Q: One histidine stands out on the helical face of this target, an Hpt domain protein from Phycisphaeraceae, and Hpt domains are known for relaying phosphate through such a residue. The binder is a 76-residue minibinder.

Target sequence: MSQVPEPLLSEFADDPDMRELVEMFVEELPGRVSSIEAALAEGLLEDLARLSHQLKGAAGGYGFMPITDAAREVEALAKSGAELDALRGEVDALLGLCRRAQA

Starting binder: MDYRKLRRELMRKYFKQLKEVKPEDRLELYEELVEDFEEKAEDVRKNSGDEEKVDFFLDIVDDLDLIYDYIERRDQ

Structure prediction before any mutation:
């Protein structure tokens, strides 16, 4: 347990009206992570931009602004046609945040 | 308009409504909400072409889909 990275909590973690919505968002994150990993591995820049755009909006709505900020960077790089090495760095940062998210 | 805040407030409202409606009525309520926001998105696209506002309404549709699925998975 002490080896676990510090959790990333929602801005709304203590809001009882948001608890289940935050829970819902966090439950969907592993699927989004897998889709983004696949898009990067296959070099599918349009898919990567779309998935990052969707994650950017959803994370902001459920109070995970660090994920929103990282997703915005990935979206921008994917849309610009950046080299895969540059994209990989930003995707790794985004996915690291997603894996730390907790309800 | 702060679409992020508005999206969150609408999801708070609709999550509660969909949870509180009788299970046999939940599908109809969900379908009515989706149709309403799809129509709003289409109206904005046709009249102004404001892509940010279109995206906002379609994001609401996506949120409603997730909310409906989440509630149905929990209703056993």
């Amino acid at each position: 347990m002490s080896q676990v990275p510090e959790p990333l909590l929602s801005e709304f973690a203590d809001d009882p009206d948001m608890r289940e919505l935050v829970e819902m968002f966090v439950e969907e994150l592993p699927g989004r992570v897998s889709s983004i990993e696949a898009a990067l591995a296959e070099g599918l820049l349009e898919d990567l931009a779309r998935l990052s755009h969707q994650l950017k909006g959803a994370a902001g709505g459920y109070g995970f602004m660090p994920i929103t900020d990282a997703a915005r960077e990935v979206e921008a790089l994917a849309k610009s046609g950046a080299e895969l090495d540059a994209l990989r760095g930003e995707v790794d940062a985004l996915l690291g945040l997603c894996r730390r998210a907790q309800a | 308009m702060d679409y992020r805040k508005l999206r969150r407030e609408l999801m708070r409202k609709y999550f509660k409504q969909l949870k509180e409606v009788k299970p046999e009525d939940r599908l109809e309520l969900y379908e009515e909400l989706v149709e309403d926001f799809e129509e709003k998105a289409e109206d904005v696209r046709k009249n102004s072409g404001d892509e940010e506002k279109v995206d906002f309404f379609l994001d609401i549709v996506d949120d409603l889909d997730l909310i409906y699925d989440y509630i149905e998975r929990r209703d056993q």

How do they fit together?

A: The structures and binding effects are all predictions, as none of these binders has been made or tested. The histidine is the target's H53, just ahead of a glycine-rich stretch from G57 to G63. The binder's first helix runs from that stretch across the target's F12, M18 and L21 to the acidic D15, D17 and E20. Its third helix lies against the target's M24, E27 and E28.

Q: What does F15->W do in the binder's first helix?

A: The variant ranks lower than the starting design. F15 rests on the target's E20 and L21. Tryptophan keeps both, reaches M24 and hydrogen-bonds to E20, but the binder's Y70 trades its bond to E23 for one to E27, and R73 loses its salt bridge to E27. The larger ring may unsettle the neighboring helix.

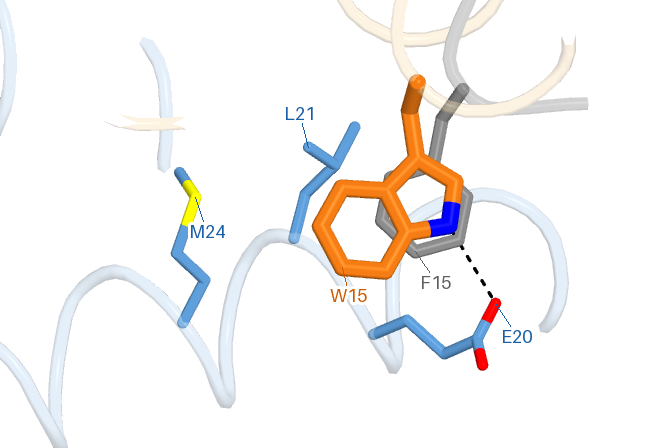
F15->W beside the target's E20, L21 and M24, with the old side chain gray, the new one orange and target residues blue. These views use one predicted model apiece and draw its polar contacts as dashes; the text goes by what most predictions agree on, which may be fewer bonds.

Q: And R8->L, in the same helix?

A: Computed binding goes down sharply. Leucine lies against the target's F12 and M18 just as arginine does, and the binder's R4 even gains bonds to E11 and the G60 backbone. These contacts don't explain the drop.

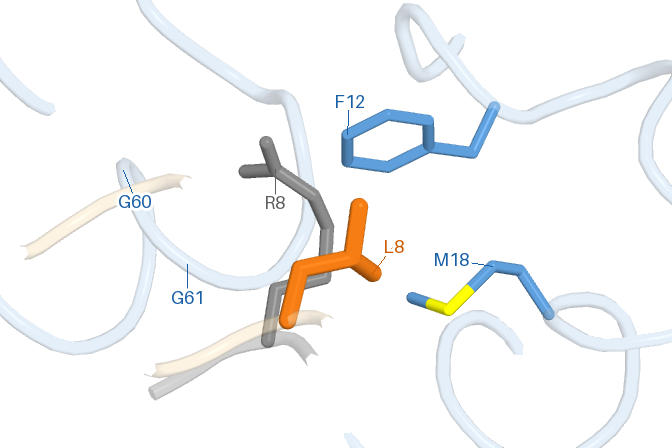
R8->L near the target's F12, M18, G60 and G61.

Q: How does Y70->E fare, in the third helix?

A: It is far less likely to bind, by the model. Y70 covers the target's E20, M24 and E27 and hydrogen-bonds to E23, while the glutamate variant cannot be placed reliably. Losing the ring and adding negative charge among acids are both plausible causes.

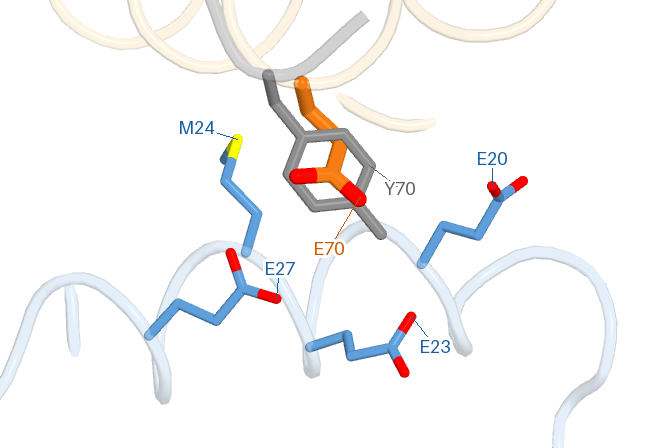
Y70->E, overlaid on the earlier pose, with the target's E20, E23, M24 and E27.

Q: What about R8->P?

A: This variant is inferior by the score. Proline still touches the target's F12 and M18, though the binder's Y70 loses its bond to E23. Proline lacks a backbone NH and tends to strain helices, which may contribute.

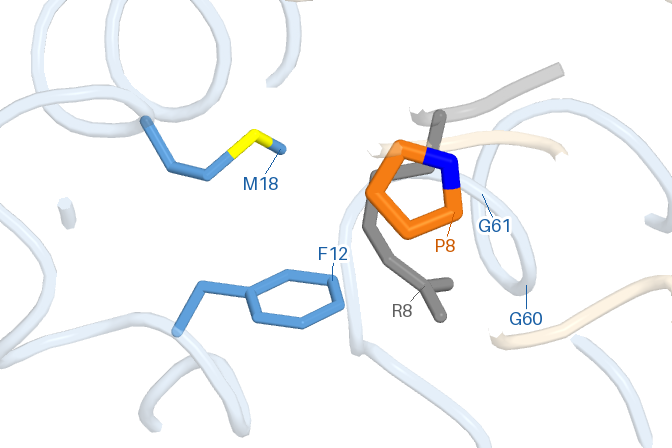
R8->P with the target's F12, M18, G60 and G61.

Q: What follows from R12->A, a turn further along?

A: Computed binding goes down. The binder's R12 forms salt bridges with the target's D15 and D17 and leans on M18, whereas alanine only grazes D17, M18 and L21. That patch seems to suit a long, positive side chain.

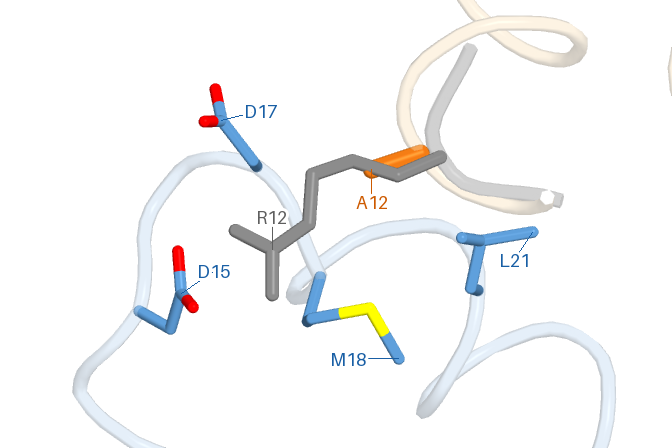
R12->A facing the target's D15, D17, M18 and L21.

Q: And D63->Y in the third helix?

A: It ranks much lower. The binder's D63 just brushes the target's Y62, and with tyrosine there no dependable pose emerges. The ring may be too bulky, but a light contact evidently need not mean a free position.

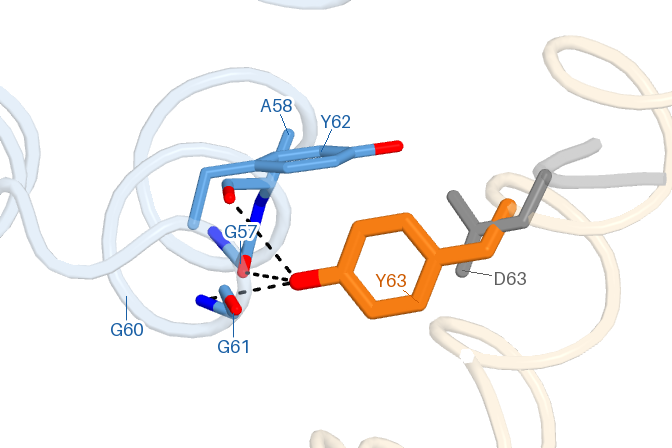
D63->Y by the target's G57, A58, G60, G61 and Y62.

Q: Where does F15->A land?

A: Far lower in the ranking. Alanine gives up the ring's packing on the target's E20 and hardly reaches L21, and new contacts elsewhere do not compensate. With tryptophan also inferior, phenylalanine looks well sized for this surface.

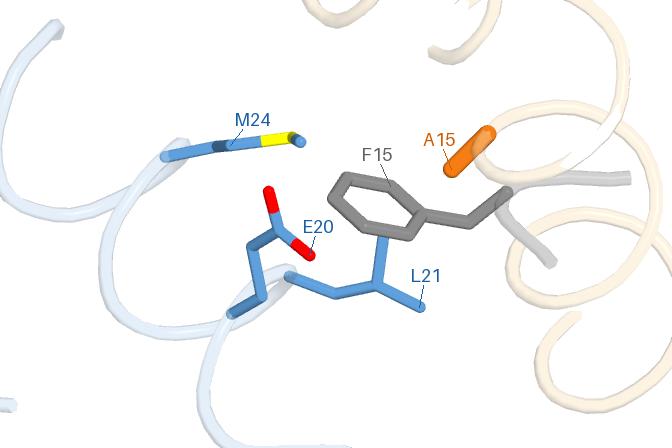
F15->A next to the target's E20, L21 and M24.

Q: What does R8->W give?

A: A variant much less likely to bind, by the model. The packing of R8 on the target's F12 and M18 gives way to an uncertain pose. A broad, rigid ring may not fit where a flexible chain does.

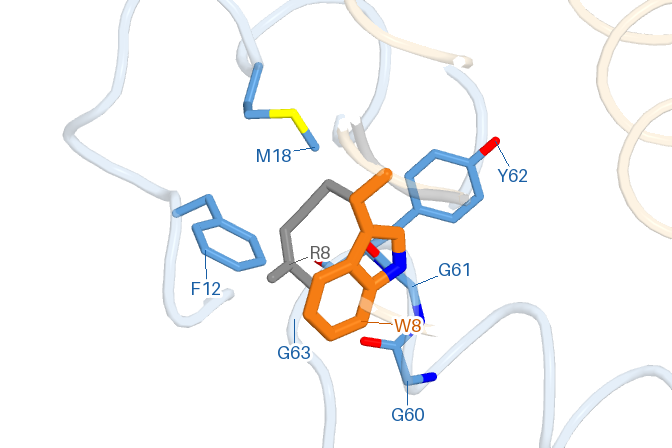
R8->W, overlaid on the earlier pose, with the target's F12, M18 and G60 through G63.

Q: How about R7->F, next door?

A: It ranks higher and becomes the best design so far. R7 hydrogen-bonds to the backbone of the target's G57, while phenylalanine settles against A58, G61 and Y62. Glycine leaves the backbone exposed, which probably gives a flat ring a good resting place. The third helix gains too: the binder's D55 and D59 meet the target's H53, and its D62 bonds to Q54. Further swaps build on F7.

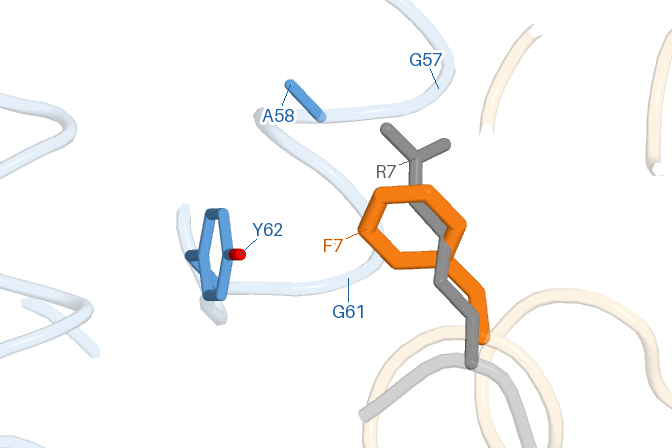
R7->F against the target's G57, A58, G61 and Y62.

Q: What happens with R12->N?

A: It is inferior by the score to the best design so far. The binder's R12 now lies along the target's D17 and M18, and asparagine touches L21 instead. Like alanine, it is short and uncharged, suggesting that reach or charge matters here.

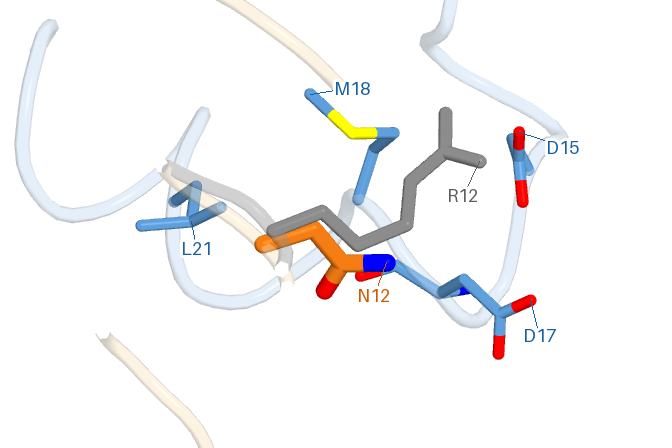
R12->N with the target's D15, D17, M18 and L21.

Q: And R74->H, near the binder's C-terminus?

A: The ranking is about the same, so R74 stays. In the best design so far it has no lasting partner, and histidine only skims the target's E27. There seems to be little at stake at this edge.

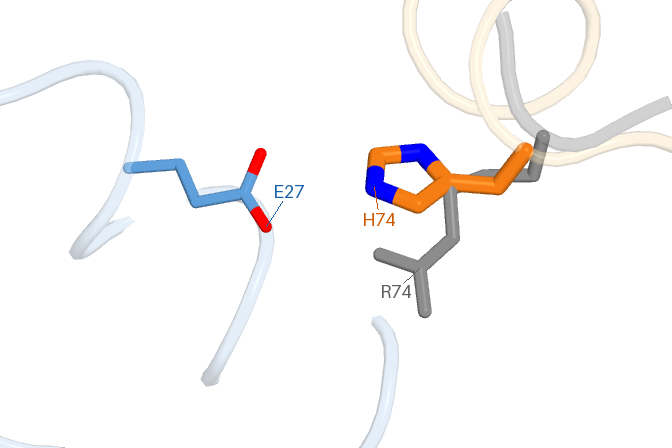
R74->H near the target's E27.

Q: What does R8->L do with F7 present?

A: Computed binding again goes down steeply. R8 now reaches the target's G61 as well as F12 and M18, and leucine misses G61. The binder's F7 and M11 also come off the target's Y62, and R12 off D17, so R8 may help seat the whole helix.

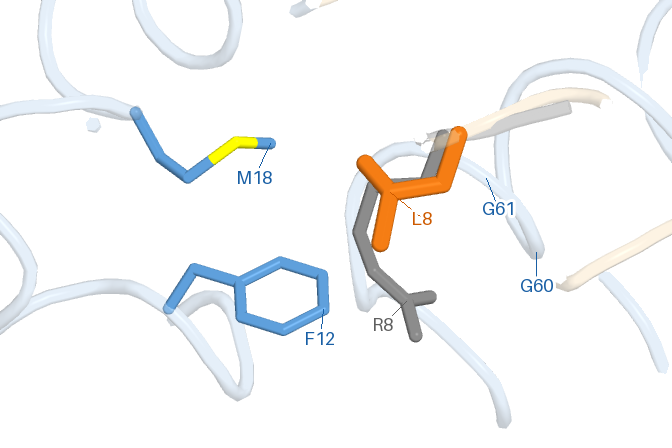
R8->L in the F7 design, with the target's F12, M18, G60 and G61.

Q: How does E35->D fare, in the second helix?

A: Computed binding is essentially unchanged, and E35 remains. Neither acid makes steady contact with the target, and the swap preserves the charge.

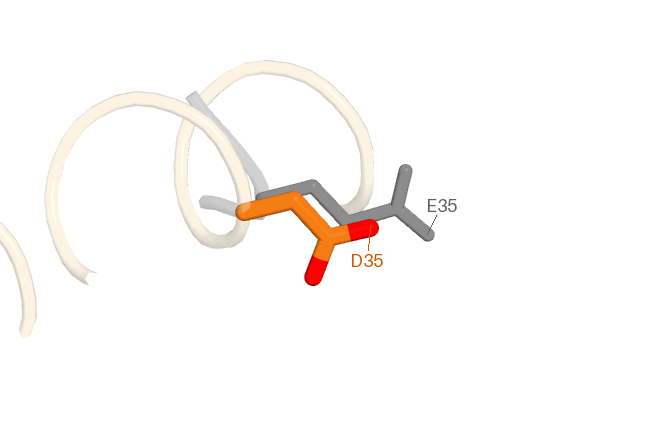
E35->D, with no target residue near enough to draw.

Q: What about F7->L?

A: It ranks far lower. Leucine loses the ring's contacts with the target's A58, G61 and Y62 and only grazes G57. The binder's M11 and D63 also let go of Y62. Being hydrophobic is apparently not enough.

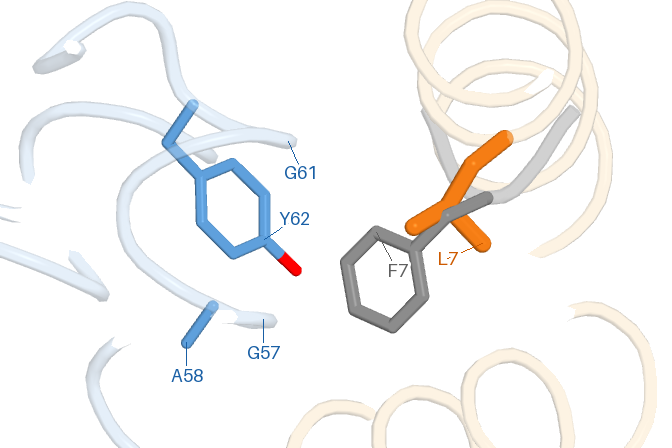
F7->L by the target's G57, A58, G61 and Y62.

Q: And R8->H?

A: The model finds it less likely to bind. Histidine retains the target's F12, M18 and G61 and adds a hydrogen bond to the G61 backbone, although the binder's L66 slips off M24. The local contacts offer no clear reason for the loss.

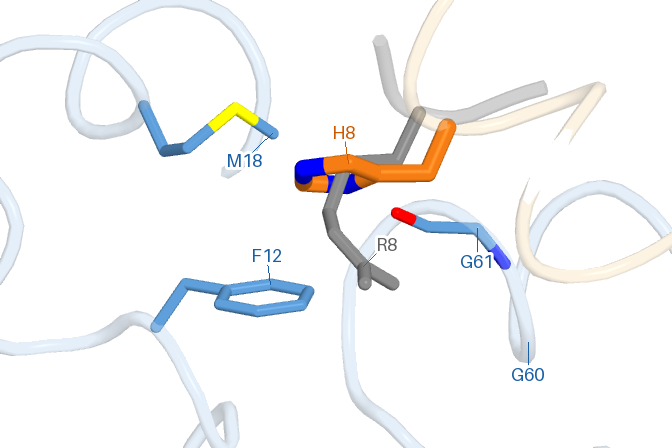
R8->H alongside the target's F12, M18, G60 and G61.

Q: What if the charge is reversed, with R8->E?

A: That variant ranks lower. Glutamate keeps only the target's F12, dropping M18 and G61, and the binder's R12 leaves D17. Charge repulsion cannot be the whole story, since neutral leucine suffers more. Arginine's combination of length, flexibility and charge may be what counts.

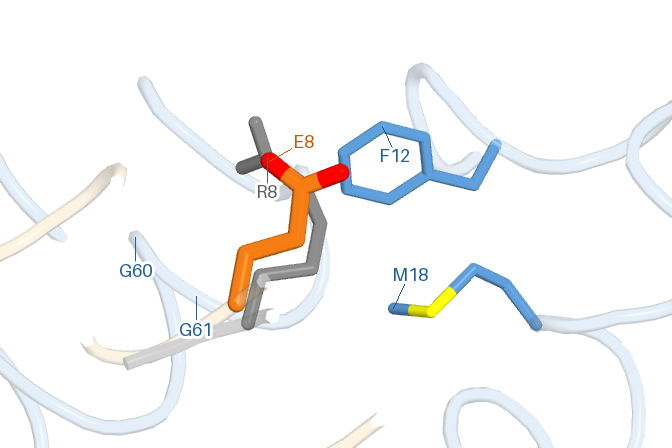
R8->E near the target's F12, M18, G60 and G61.

Q: How does F7->M compare?

A: It is far inferior by the score. Methionine finds no steady hold where the ring covers the target's A58, G61 and Y62, and the binder's hydrogen bonds to H53 and Q54 disappear. Together with leucine, this points to a need for a flat aromatic face.

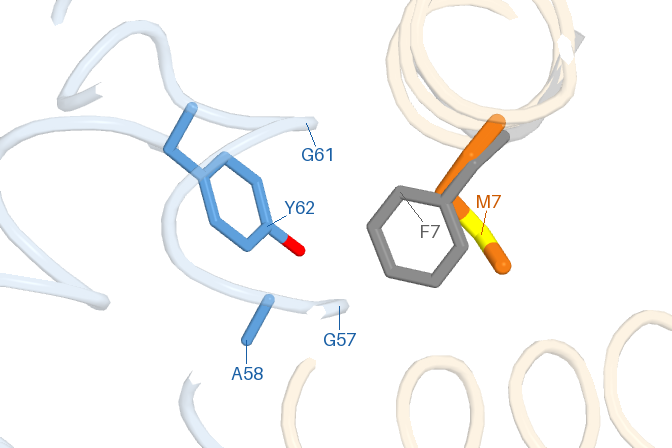
F7->M with the target's G57, A58, G61 and Y62.

Q: What comes of D62->A in the binder's third helix?

A: It ranks about level, so D62 is kept. The hydrogen bond to the target's Q54 fades to a faint touch, which suggests that bond is worth little, perhaps because water can replace it.

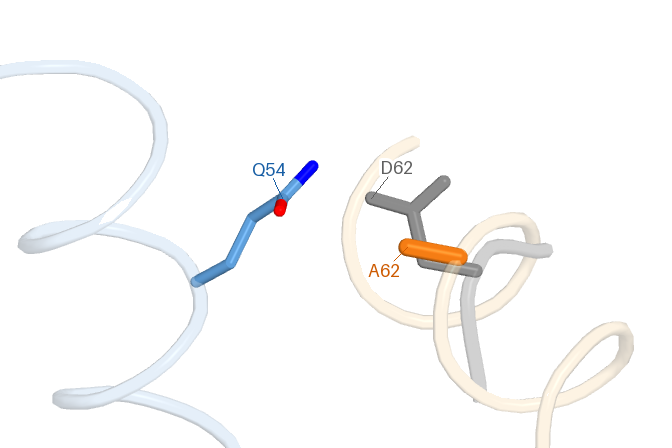
D62->A beside the target's Q54.

Q: And M11->T, in the first helix?

A: Computed binding goes up, and the swap is carried forward. In the F7 design, the binder's M11 rests on the target's Y62, while threonine touches both L21 and Y62. The binder's R4 gains bonds to the target's E11 and G60 backbone, and F15 reaches M24, though the D59 bond to H53 and the I67 contact with L21 are lost. The compact side chain may let the helix sit more snugly.

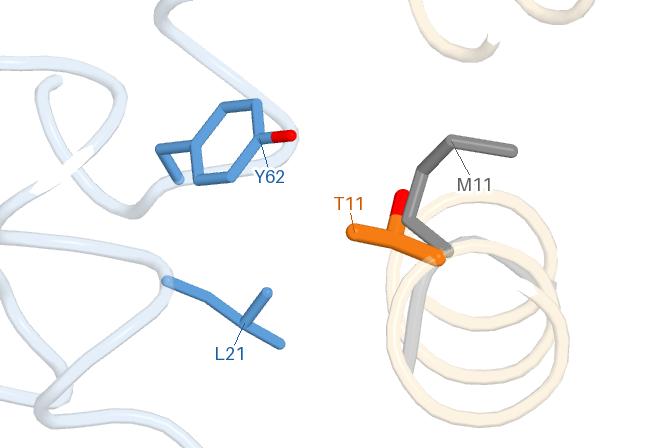
M11->T with the target's L21 and Y62.

Q: Which design is best overall?

A: The one carrying R7->F and M11->T. It ranks far higher than the start, and its interface is predicted with confidence.

Final binder: MDYRKLFRELTRKYFKQLKEVKPEDRLELYEELVEDFEEKAEDVRKNSGDEEKVDFFLDIVDDLDLIYDYIERRDQ

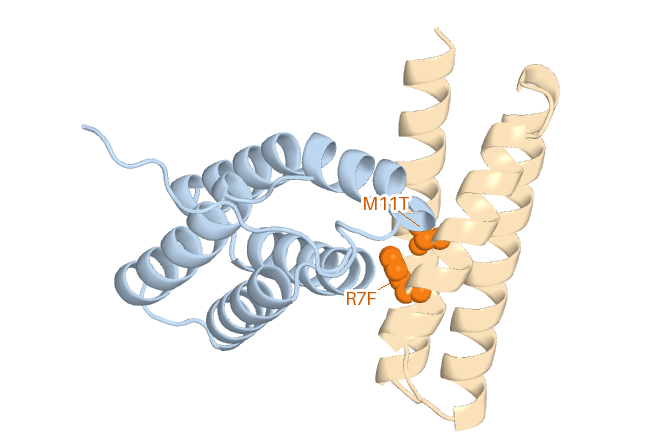
The final complex, with the target pale blue, the binder pale orange and the changed side chains as orange spheres.

Q: What does this target want from a binder?

A: The predictions favor a first helix with an aromatic ring at position 7, over the target's G61 and Y62, and compact threonine at 11, between L21 and Y62. They favor phenylalanine at 15, across E20, L21 and M24, and arginine at both 8 and 12, the former on F12 and M18 and the latter reaching D17. In the third helix, they favor keeping Y70 over the target's E20 and M24, and small D63 against Y62.

The binder's L66 and I67 add hydrophobic packing on M24, and R4, K19 and R73 pair with the target's acids, though no variant probes those positions. Binder positions 35, 62 and 74 tolerate the swaps tried.

The predictions disfavor leucine or methionine at 7, every replacement tried at 8, short neutral residues at 12, alanine or tryptophan at 15, tyrosine at 63 and glutamate at 70. An extra hydrogen bond is no guarantee of better predicted binding, as W15 and H8 show.